The target is the citrate lyase acyl carrier protein from Bacillota, or a domain of it: MEIINQSTSGTLESSDIQIILGPNKQGIDIDIRSSVQKQFGEHIDMLIRKILSDKMIEHAKVLVVDNGALDCTIRARMETAIYRSIEGNQRVEWGVIK

The starting binder is an antibody Fv: VH: QVQLQESGPGLVKPSETLSLTCTVSGGSVSSSNVLWGWIRQPPGKGLEWIGSINSSGITYYNPSLKSRVTISVDTSKNQFSLKMNSMTAADTAVYYCAREERYRDEEGRRKKIWSIDYWGQGTLVTVSS VL: QSALTQPPSVSGAPGQRVAISCTGSSAFFLLALGIHWYQQLPRTAPKLLIYGNDKRPSGVPDRFSGSQSGTSASLVITGLQPEDEADYFCQSEEMFTDDTVFGTGTKVTVL

The site spans target strand residues Ile20 to Gly22, Asp29 to Arg33 and Lys61 to Leu63, loop residues Gln6 and Asn24 to Gln26, and helical residues Lys38, Gly41, Glu42 and Asp45. Binder residues carry H: or L: for the heavy or light chain, numbered sequentially along each; unprefixed residues are the target's.

All structures and binding outcomes here are computed, not measured. Each trial modifies the working design, the best so far, and its edits carry forward only if they improve on it. The starting design has no reliable placement on the target.

## Trial 1: Three loops

H:Ser56His/H:Ile113Val/L:Phe29Asn gives a poorer predicted binder. It adds an imidazole to CDR-H2, trims CDR-H3 and replaces a CDR-L1 ring with an amide. Neither version docks convincingly, so contacts cannot explain the difference.

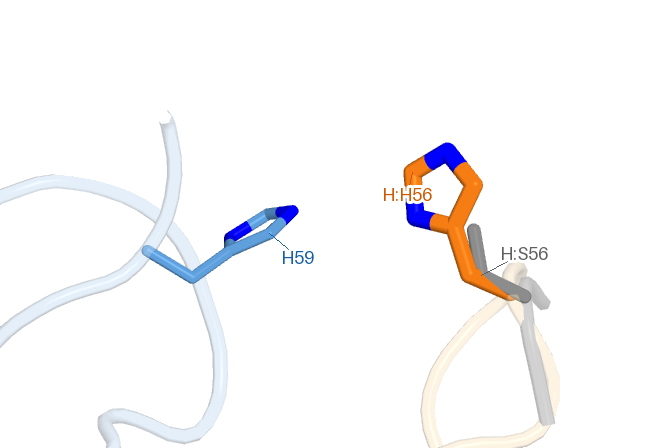
H:Ser56His near His59, with the old side chain gray, the new one orange and the target blue. Here and below, any dashes link polar atoms that lie close in one sampled model; the description keeps to bonds found in a majority of the models.

## Trial 2: Aromatic substitutions

With H:Arg102Tyr/L:Leu31Trp/L:Ala32Tyr, the predicted binder is poorer. Aromatic rings in CDR-H3 and CDR-L1 offer more surface to bury, but no definite interface emerges.

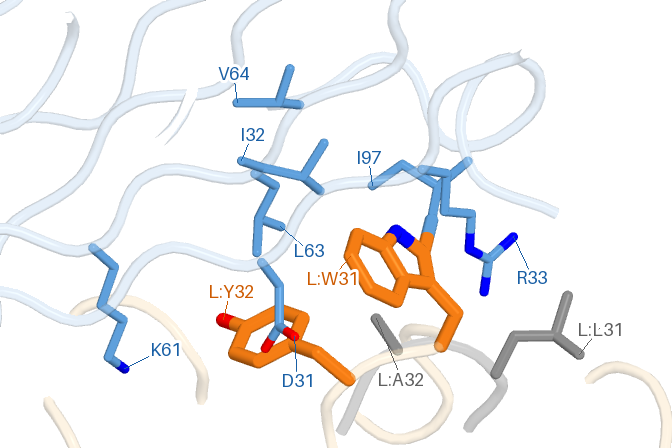
L:Leu31Trp/L:Ala32Tyr with Asp31, Arg33, Lys61 and Leu63.

## Trial 3: Exchanging rings

H:Tyr103Trp/L:Phe28Met/L:Phe96Asn makes a poorer predicted binder. A CDR-H3 ring grows while CDR-L1 and CDR-L3 each lose one. Placement remains uncertain, leaving the cause unknown.

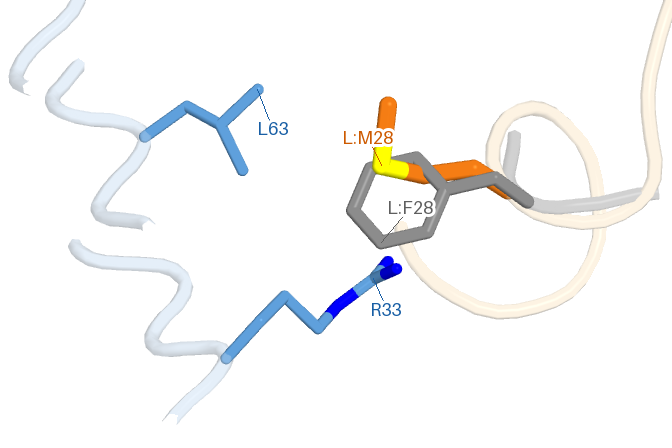
L:Phe28Met with Arg33 and Leu63.

## Trial 4: A hydroxyl in CDR-L3

L:Phe96Tyr alone yields a poorer predicted binder. The added hydroxyl is the only difference, but without a trustworthy complex we cannot say what it meets.

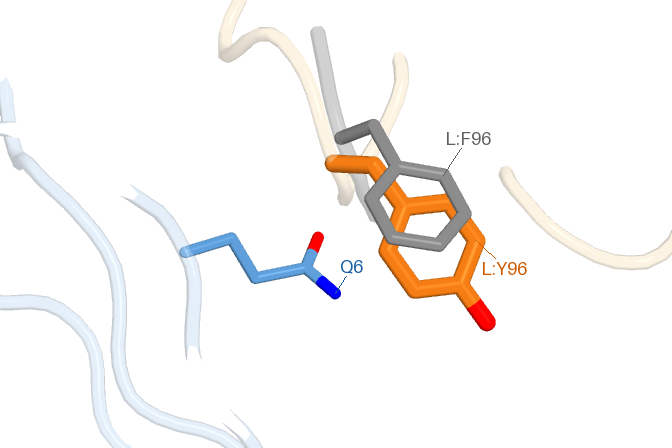
L:Phe96Tyr beside Gln6.

## Trial 5: Arginines in CDR-H3

H:Arg102Lys/H:Gly108Arg/H:Arg109Tyr produces a far better predicted binder and becomes the working design. The Fv now takes a defined position. H:Tyr109 forms a backbone-to-backbone hydrogen bond with Ile32 and rests against Ile32, Gly41, Glu42 and Asp45. H:Arg108 grazes Asp31 and Ile32, while H:Lys102 has no consistent contact.

Glycine leaves room on a helix for a flat ring, which may suit tyrosine, and arginine complements the acidic strand. These are inferences, and no edit can be credited separately.

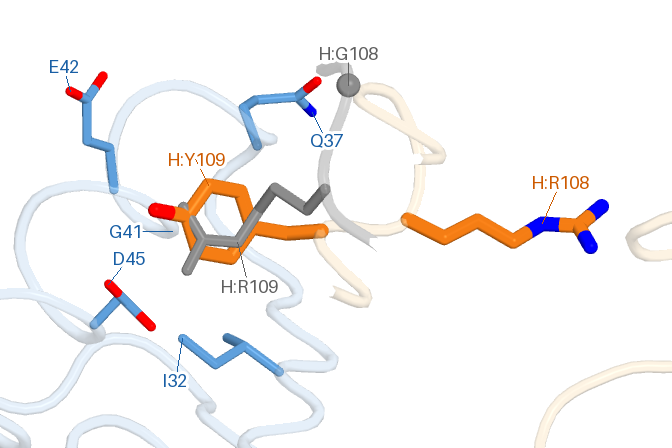
H:Arg109Tyr/H:Gly108Arg with Ile32, Gln37, Gly41, Glu42 and Asp45.

## Trial 6: Related side chains

The predicted binder is far poorer with H:Asn54Gln/H:Glu107Asp/L:Phe96His. In the working design, H:Asn54 hydrogen-bonds to Gln26, H:Glu107 lies against Lys38, and L:Phe96 covers Gln6, Ile20, Gly22, Lys61 and Leu63. The variant loses its defined placement. Altered reach could matter, as could a polar ring on a largely nonpolar patch.

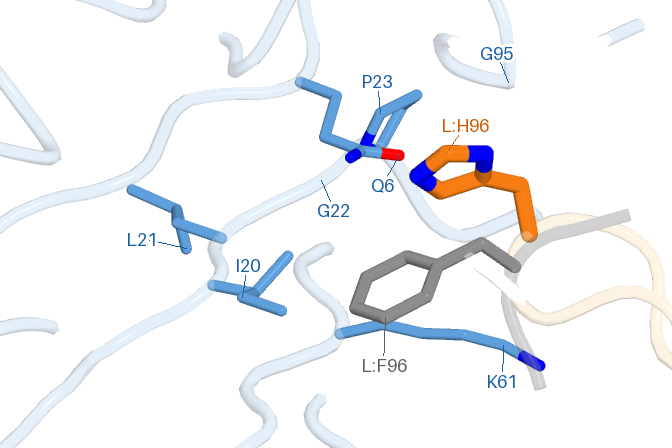
L:Phe96His with Gln6, Ile20, Gly22 and Lys61.

## Trial 7: Glycines and a ring

H:Glu106Gly/L:Leu30Gly/L:Leu33Phe is a far poorer predicted binder, with no dependable docking. L:Leu30 had contacted Leu63 and made a backbone hydrogen bond to Arg33. H:Glu106 only brushed Lys38, as L:Leu33 did Asp31. Glycine can still form backbone bonds, but its flexibility may loosen the loops that present them.

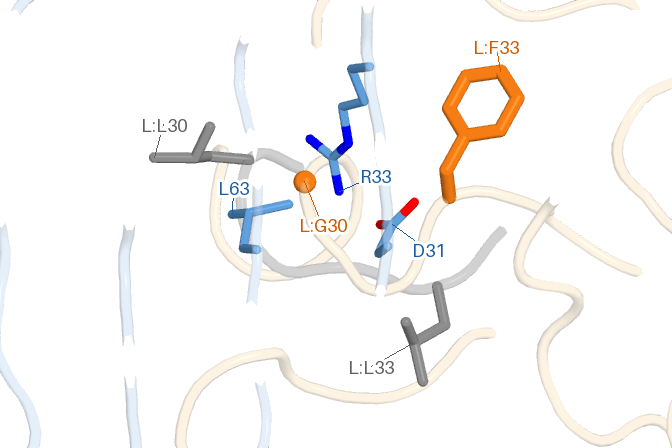
L:Leu30Gly/L:Leu33Phe with Asp31, Arg33 and Leu63.

## Trial 8: Charged positions

A far poorer predicted binder results from H:Arg110Ser/H:Lys112Leu/L:Asp98Ser. The edits remove the contact of H:Arg110 with Asp31 and the salt bridges from H:Lys112 to Asp29 and L:Asp98 to Lys61. The complex becomes uncertain, plausibly because neutral side chains no longer match the target's charges.

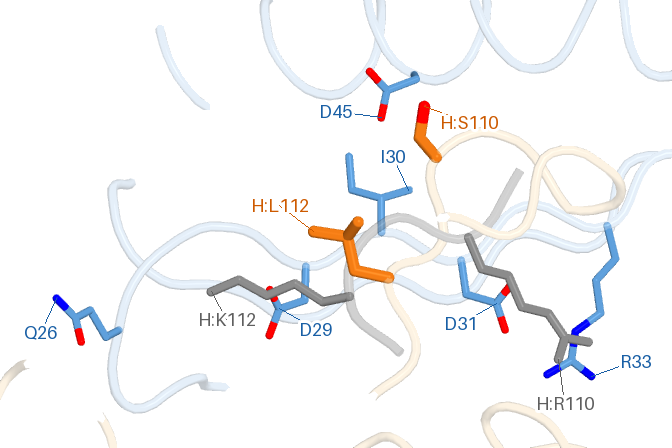
H:Arg110Ser/H:Lys112Leu with Asp29, Asp31 and Arg33.

## Trial 9: Larger side chains

H:Ser56His/H:Glu107Tyr/L:Phe96Arg gives a far poorer predicted binder. H:Ser56 had hydrogen-bonded to Gln26, H:Glu107 had met Lys38, and L:Phe96 had covered the patch around Ile20. No reliable arrangement replaces this one. Among several possible causes, arginine brings positive charge to nonpolar surface beside Lys61.

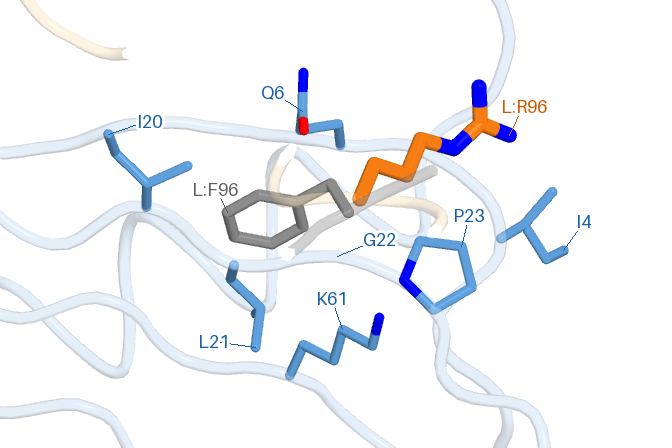
L:Phe96Arg with Gln6, Ile20, Gly22 and Lys61.

## Trial 10: Smaller side chains

H:Tyr60Phe/L:Phe96Gly/L:Asp98Ser makes a poorer predicted binder. The Fv stays docked but shifts. L:Gly96 gives up the ring's packing for a backbone hydrogen bond to Gln6. L:Ser98 trades the Lys61 salt bridge for a hydrogen bond, touches Pro23 and makes a backbone bond with Lys25.

H:Phe60 still lies against Lys25, now joined by H:Leu35, H:Trp49 and H:Ser52, while H:Ile58 and H:Thr59 lose their hold on that loop. The new contacts apparently do not repay the losses.

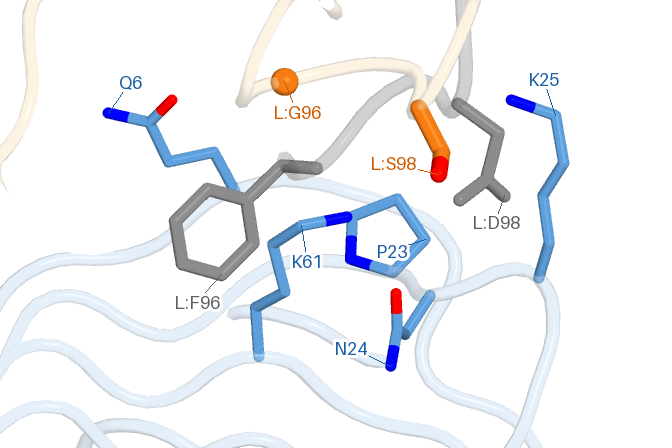
L:Phe96Gly/L:Asp98Ser with Gln6, Pro23, Lys25 and Lys61.

## Trial 11: One methylene

H:Glu106Asp leaves a far poorer predicted binder. The charge is unchanged and the glutamate only skimmed Lys38, yet the defined placement disappears. The contacts do not explain this; an effect on CDR-H3 shape is possible.

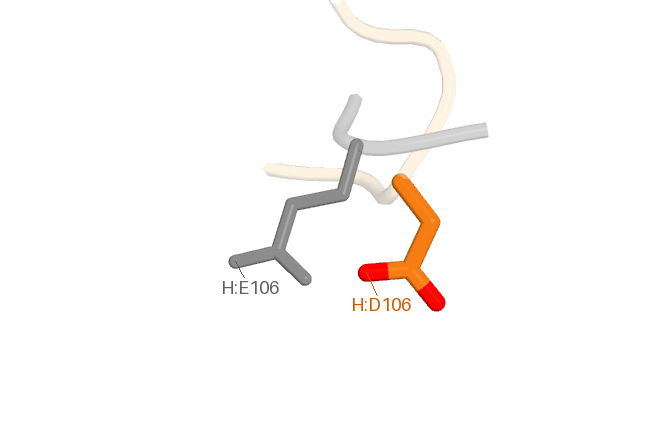
H:Glu106Asp, with no target residue close enough to draw.

## Trial 12: Charged positions with glycine

With H:Arg110Gly/H:Lys112Leu/L:Asp98Ser, the predicted binder is far poorer. As in trial 8, partners for Asp29, Asp31 and Lys61 are replaced and docking becomes unreliable. Since L:Ser98 allowed a docked complex in trial 10, suspicion falls more on the CDR-H3 edits, though neither is isolated.

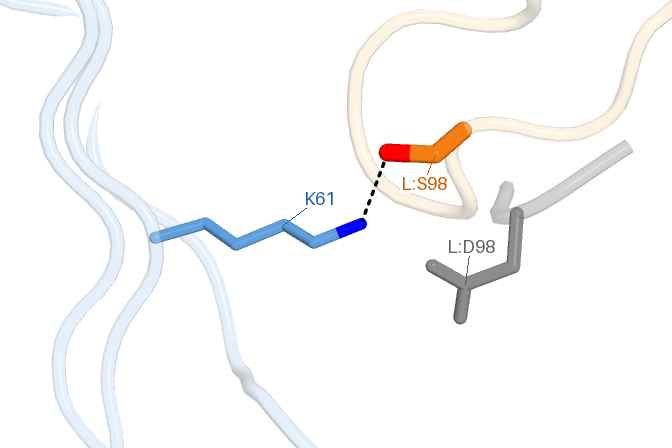
L:Asp98Ser beside Lys61.

## Trial 13: Backbone contacts

H:Thr59Val/L:Leu30Asn/L:Ala32Glu yields a far poorer predicted binder that cannot be placed with confidence. The original residues bond through the backbone, H:Thr59 to Lys25 and both light-chain residues to Arg33. Such bonds depend on loop geometry, which side chains can disturb. Asparagine is also a less natural neighbor for Leu63 than leucine.

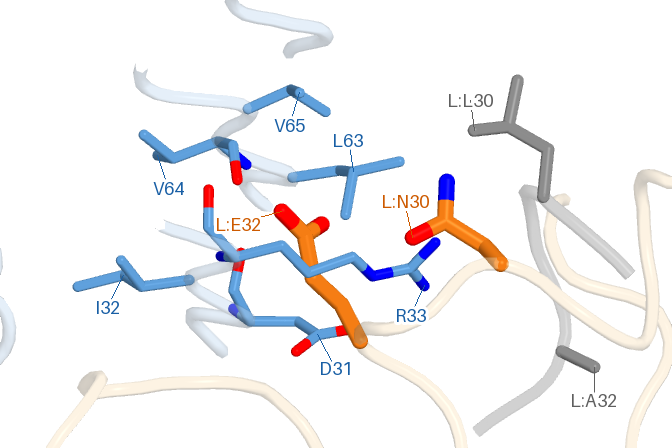
L:Leu30Asn/L:Ala32Glu with Asp31, Arg33 and Leu63.

## Trial 14: An acid in CDR-L3

L:Phe96Asp is a far poorer predicted binder. The ring's contacts, including Ile20, Gly22 and Leu63, give way to an unresolved complex. This single edit isolates the position: even with Lys61 nearby, a carboxylate cannot stand in for phenylalanine. Nonpolar coverage seems to matter, consistent with the histidine, arginine and glycine variants.

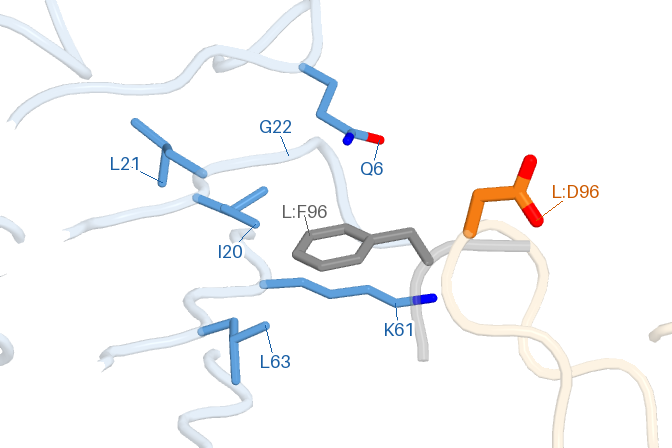
L:Phe96Asp with Gln6, Ile20, Gly22, Lys61 and Leu63.

## Trial 15: Redistributing charge

The predicted binder becomes far poorer with H:Ile58Lys/H:Glu107Tyr/L:Ala32Asp, and its position is uncertain. H:Ile58 had nestled against Lys25 and Gln26, where a lysine might be repelled. H:Glu107 and L:Ala32, the partners of Lys38 and Arg33, also change, so the cause remains open.

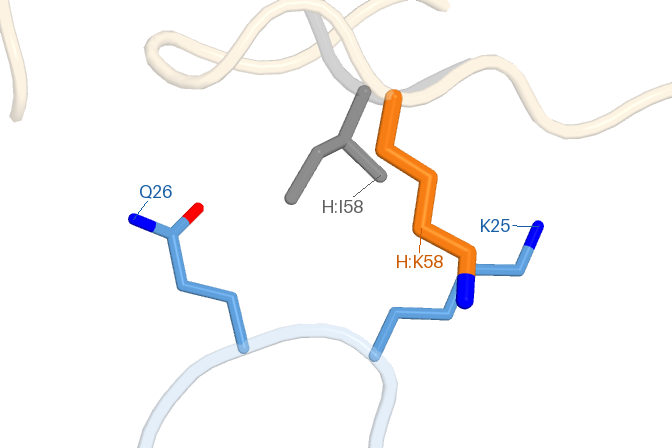
H:Ile58Lys with Lys25 and Gln26.

## Trial 16: A ring in CDR-L3

L:Met95Phe gives a better predicted binder and joins the working design. Methionine lay across Asp31, Lys61, Val62 and Leu63, with a backbone hydrogen bond to Lys61. Phenylalanine keeps all of these and also reaches Asp29 and Ile30, although L:Leu30 loses touch with Leu63. A flat, rigid ring of this size probably covers the neighboring strands more fully.

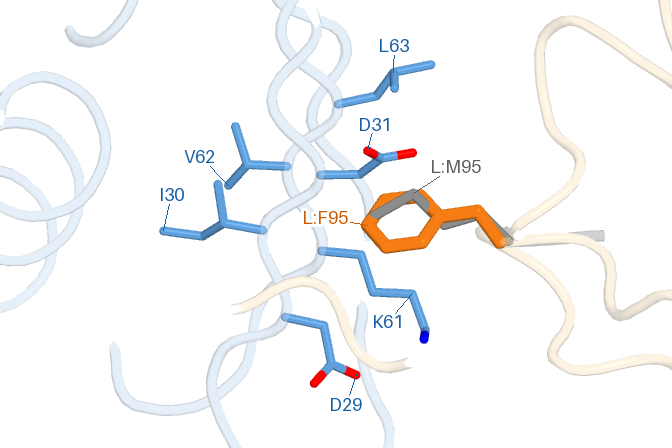
L:Met95Phe with Asp29 to Asp31 and Lys61 to Leu63.

## Trial 17: Ring size and charge

H:Arg108Ile/L:Phe95Trp/L:Asp98Arg produces a far poorer predicted binder. H:Arg108, though close to the like-charged Arg33, now forms a salt bridge with Asp31 in the working design; isoleucine merely brushes Gln37 and Glu42. L:Arg98 puts positive charge beside Lys61, where aspartate had paired with it.

L:Trp95 keeps the backbone bond but loses Val62 and Leu63, while L:Phe96 gains Leu21. Both charge mismatch and ring fit may contribute.

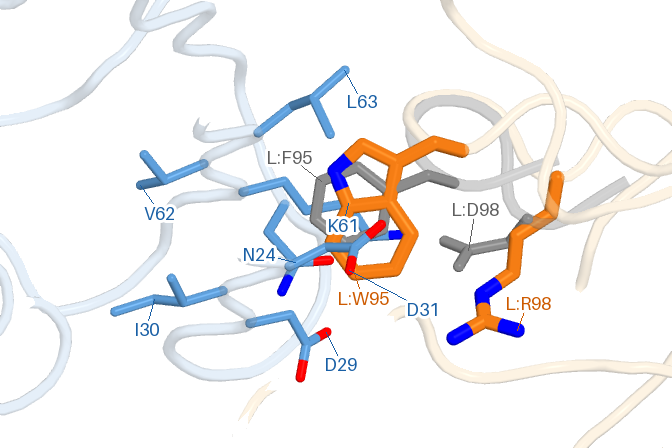
L:Phe95Trp/L:Asp98Arg with Asp29, Asp31, Lys61 and Leu63.

## Trial 18: An amide in CDR-H2

H:Ser56Asn is neither a better nor a poorer predicted binder to any clear degree, so serine stays. Both side chains are small and polar, and both hydrogen-bond to Gln26, which probably explains the tie.

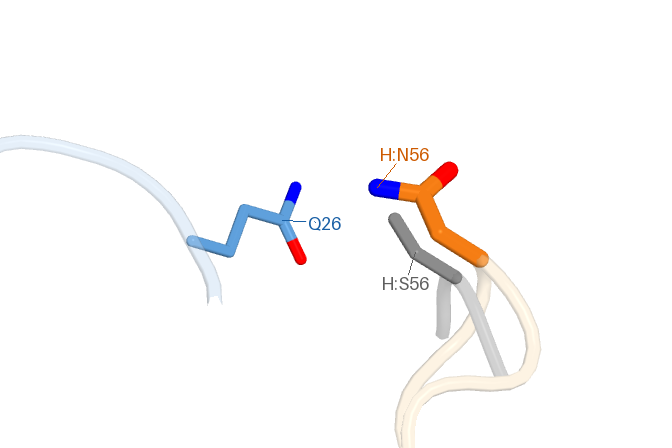
H:Ser56Asn beside Gln26.

## The resulting design

The best design comes from trial 16 and carries H:Arg102Lys/H:Gly108Arg/H:Arg109Tyr/L:Met95Phe. It is a far better predicted binder than the start, with a confidently modelled interface.

Its sequence is: VH: QVQLQESGPGLVKPSETLSLTCTVSGGSVSSSNVLWGWIRQPPGKGLEWIGSINSSGITYYNPSLKSRVTISVDTSKNQFSLKMNSMTAADTAVYYCAREEKYRDEERYRKKIWSIDYWGQGTLVTVSS VL: QSALTQPPSVSGAPGQRVAISCTGSSAFFLLALGIHWYQQLPRTAPKLLIYGNDKRPSGVPDRFSGSQSGTSASLVITGLQPEDEADYFCQSEEFFTDDTVFGTGTKVTVL

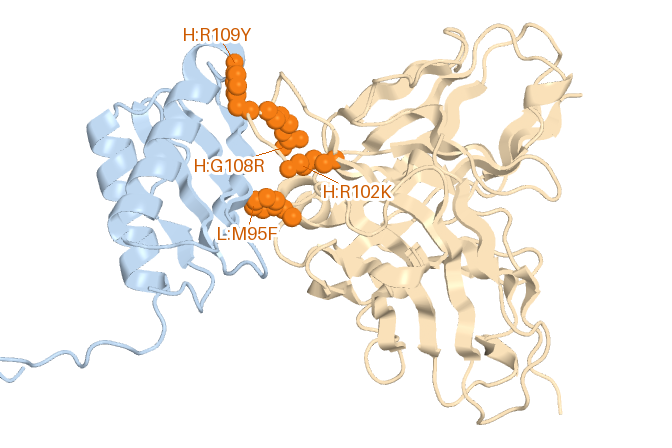
The final complex, with the target pale blue, the binder pale orange and side chains differing from the start as orange spheres.

## What this target wants

The predictions favor phenylalanines at L:95 and L:96, covering the strands from Ile20 across Lys61 and Leu63 to Asp31. Both positions have support from single edits.

Around them, the predictions favor matched charges: H:Arg108 with Asp31, H:Lys112 with Asp29 and L:Asp98 with Lys61. H:Lys111 also lies against Asp31, and H:Tyr109 rests on the helix at Gly41 and Glu42. The evidence here comes from grouped edits and modelled contacts.

At the Lys25 and Gln26 loop, the model favors small polar residues at H:54 and H:56, packing from H:Ile58 and H:Tyr60, and the backbone bond of H:Thr59. L:Leu30 supplies another backbone bond, to Arg33.

The predictions argue against polar, charged or absent side chains at L:96, positive charge facing Lys61, and stripping basic residues from H:108, H:110 and H:112. They also favor keeping H:Glu106, where even a conservative change is costly despite little direct contact.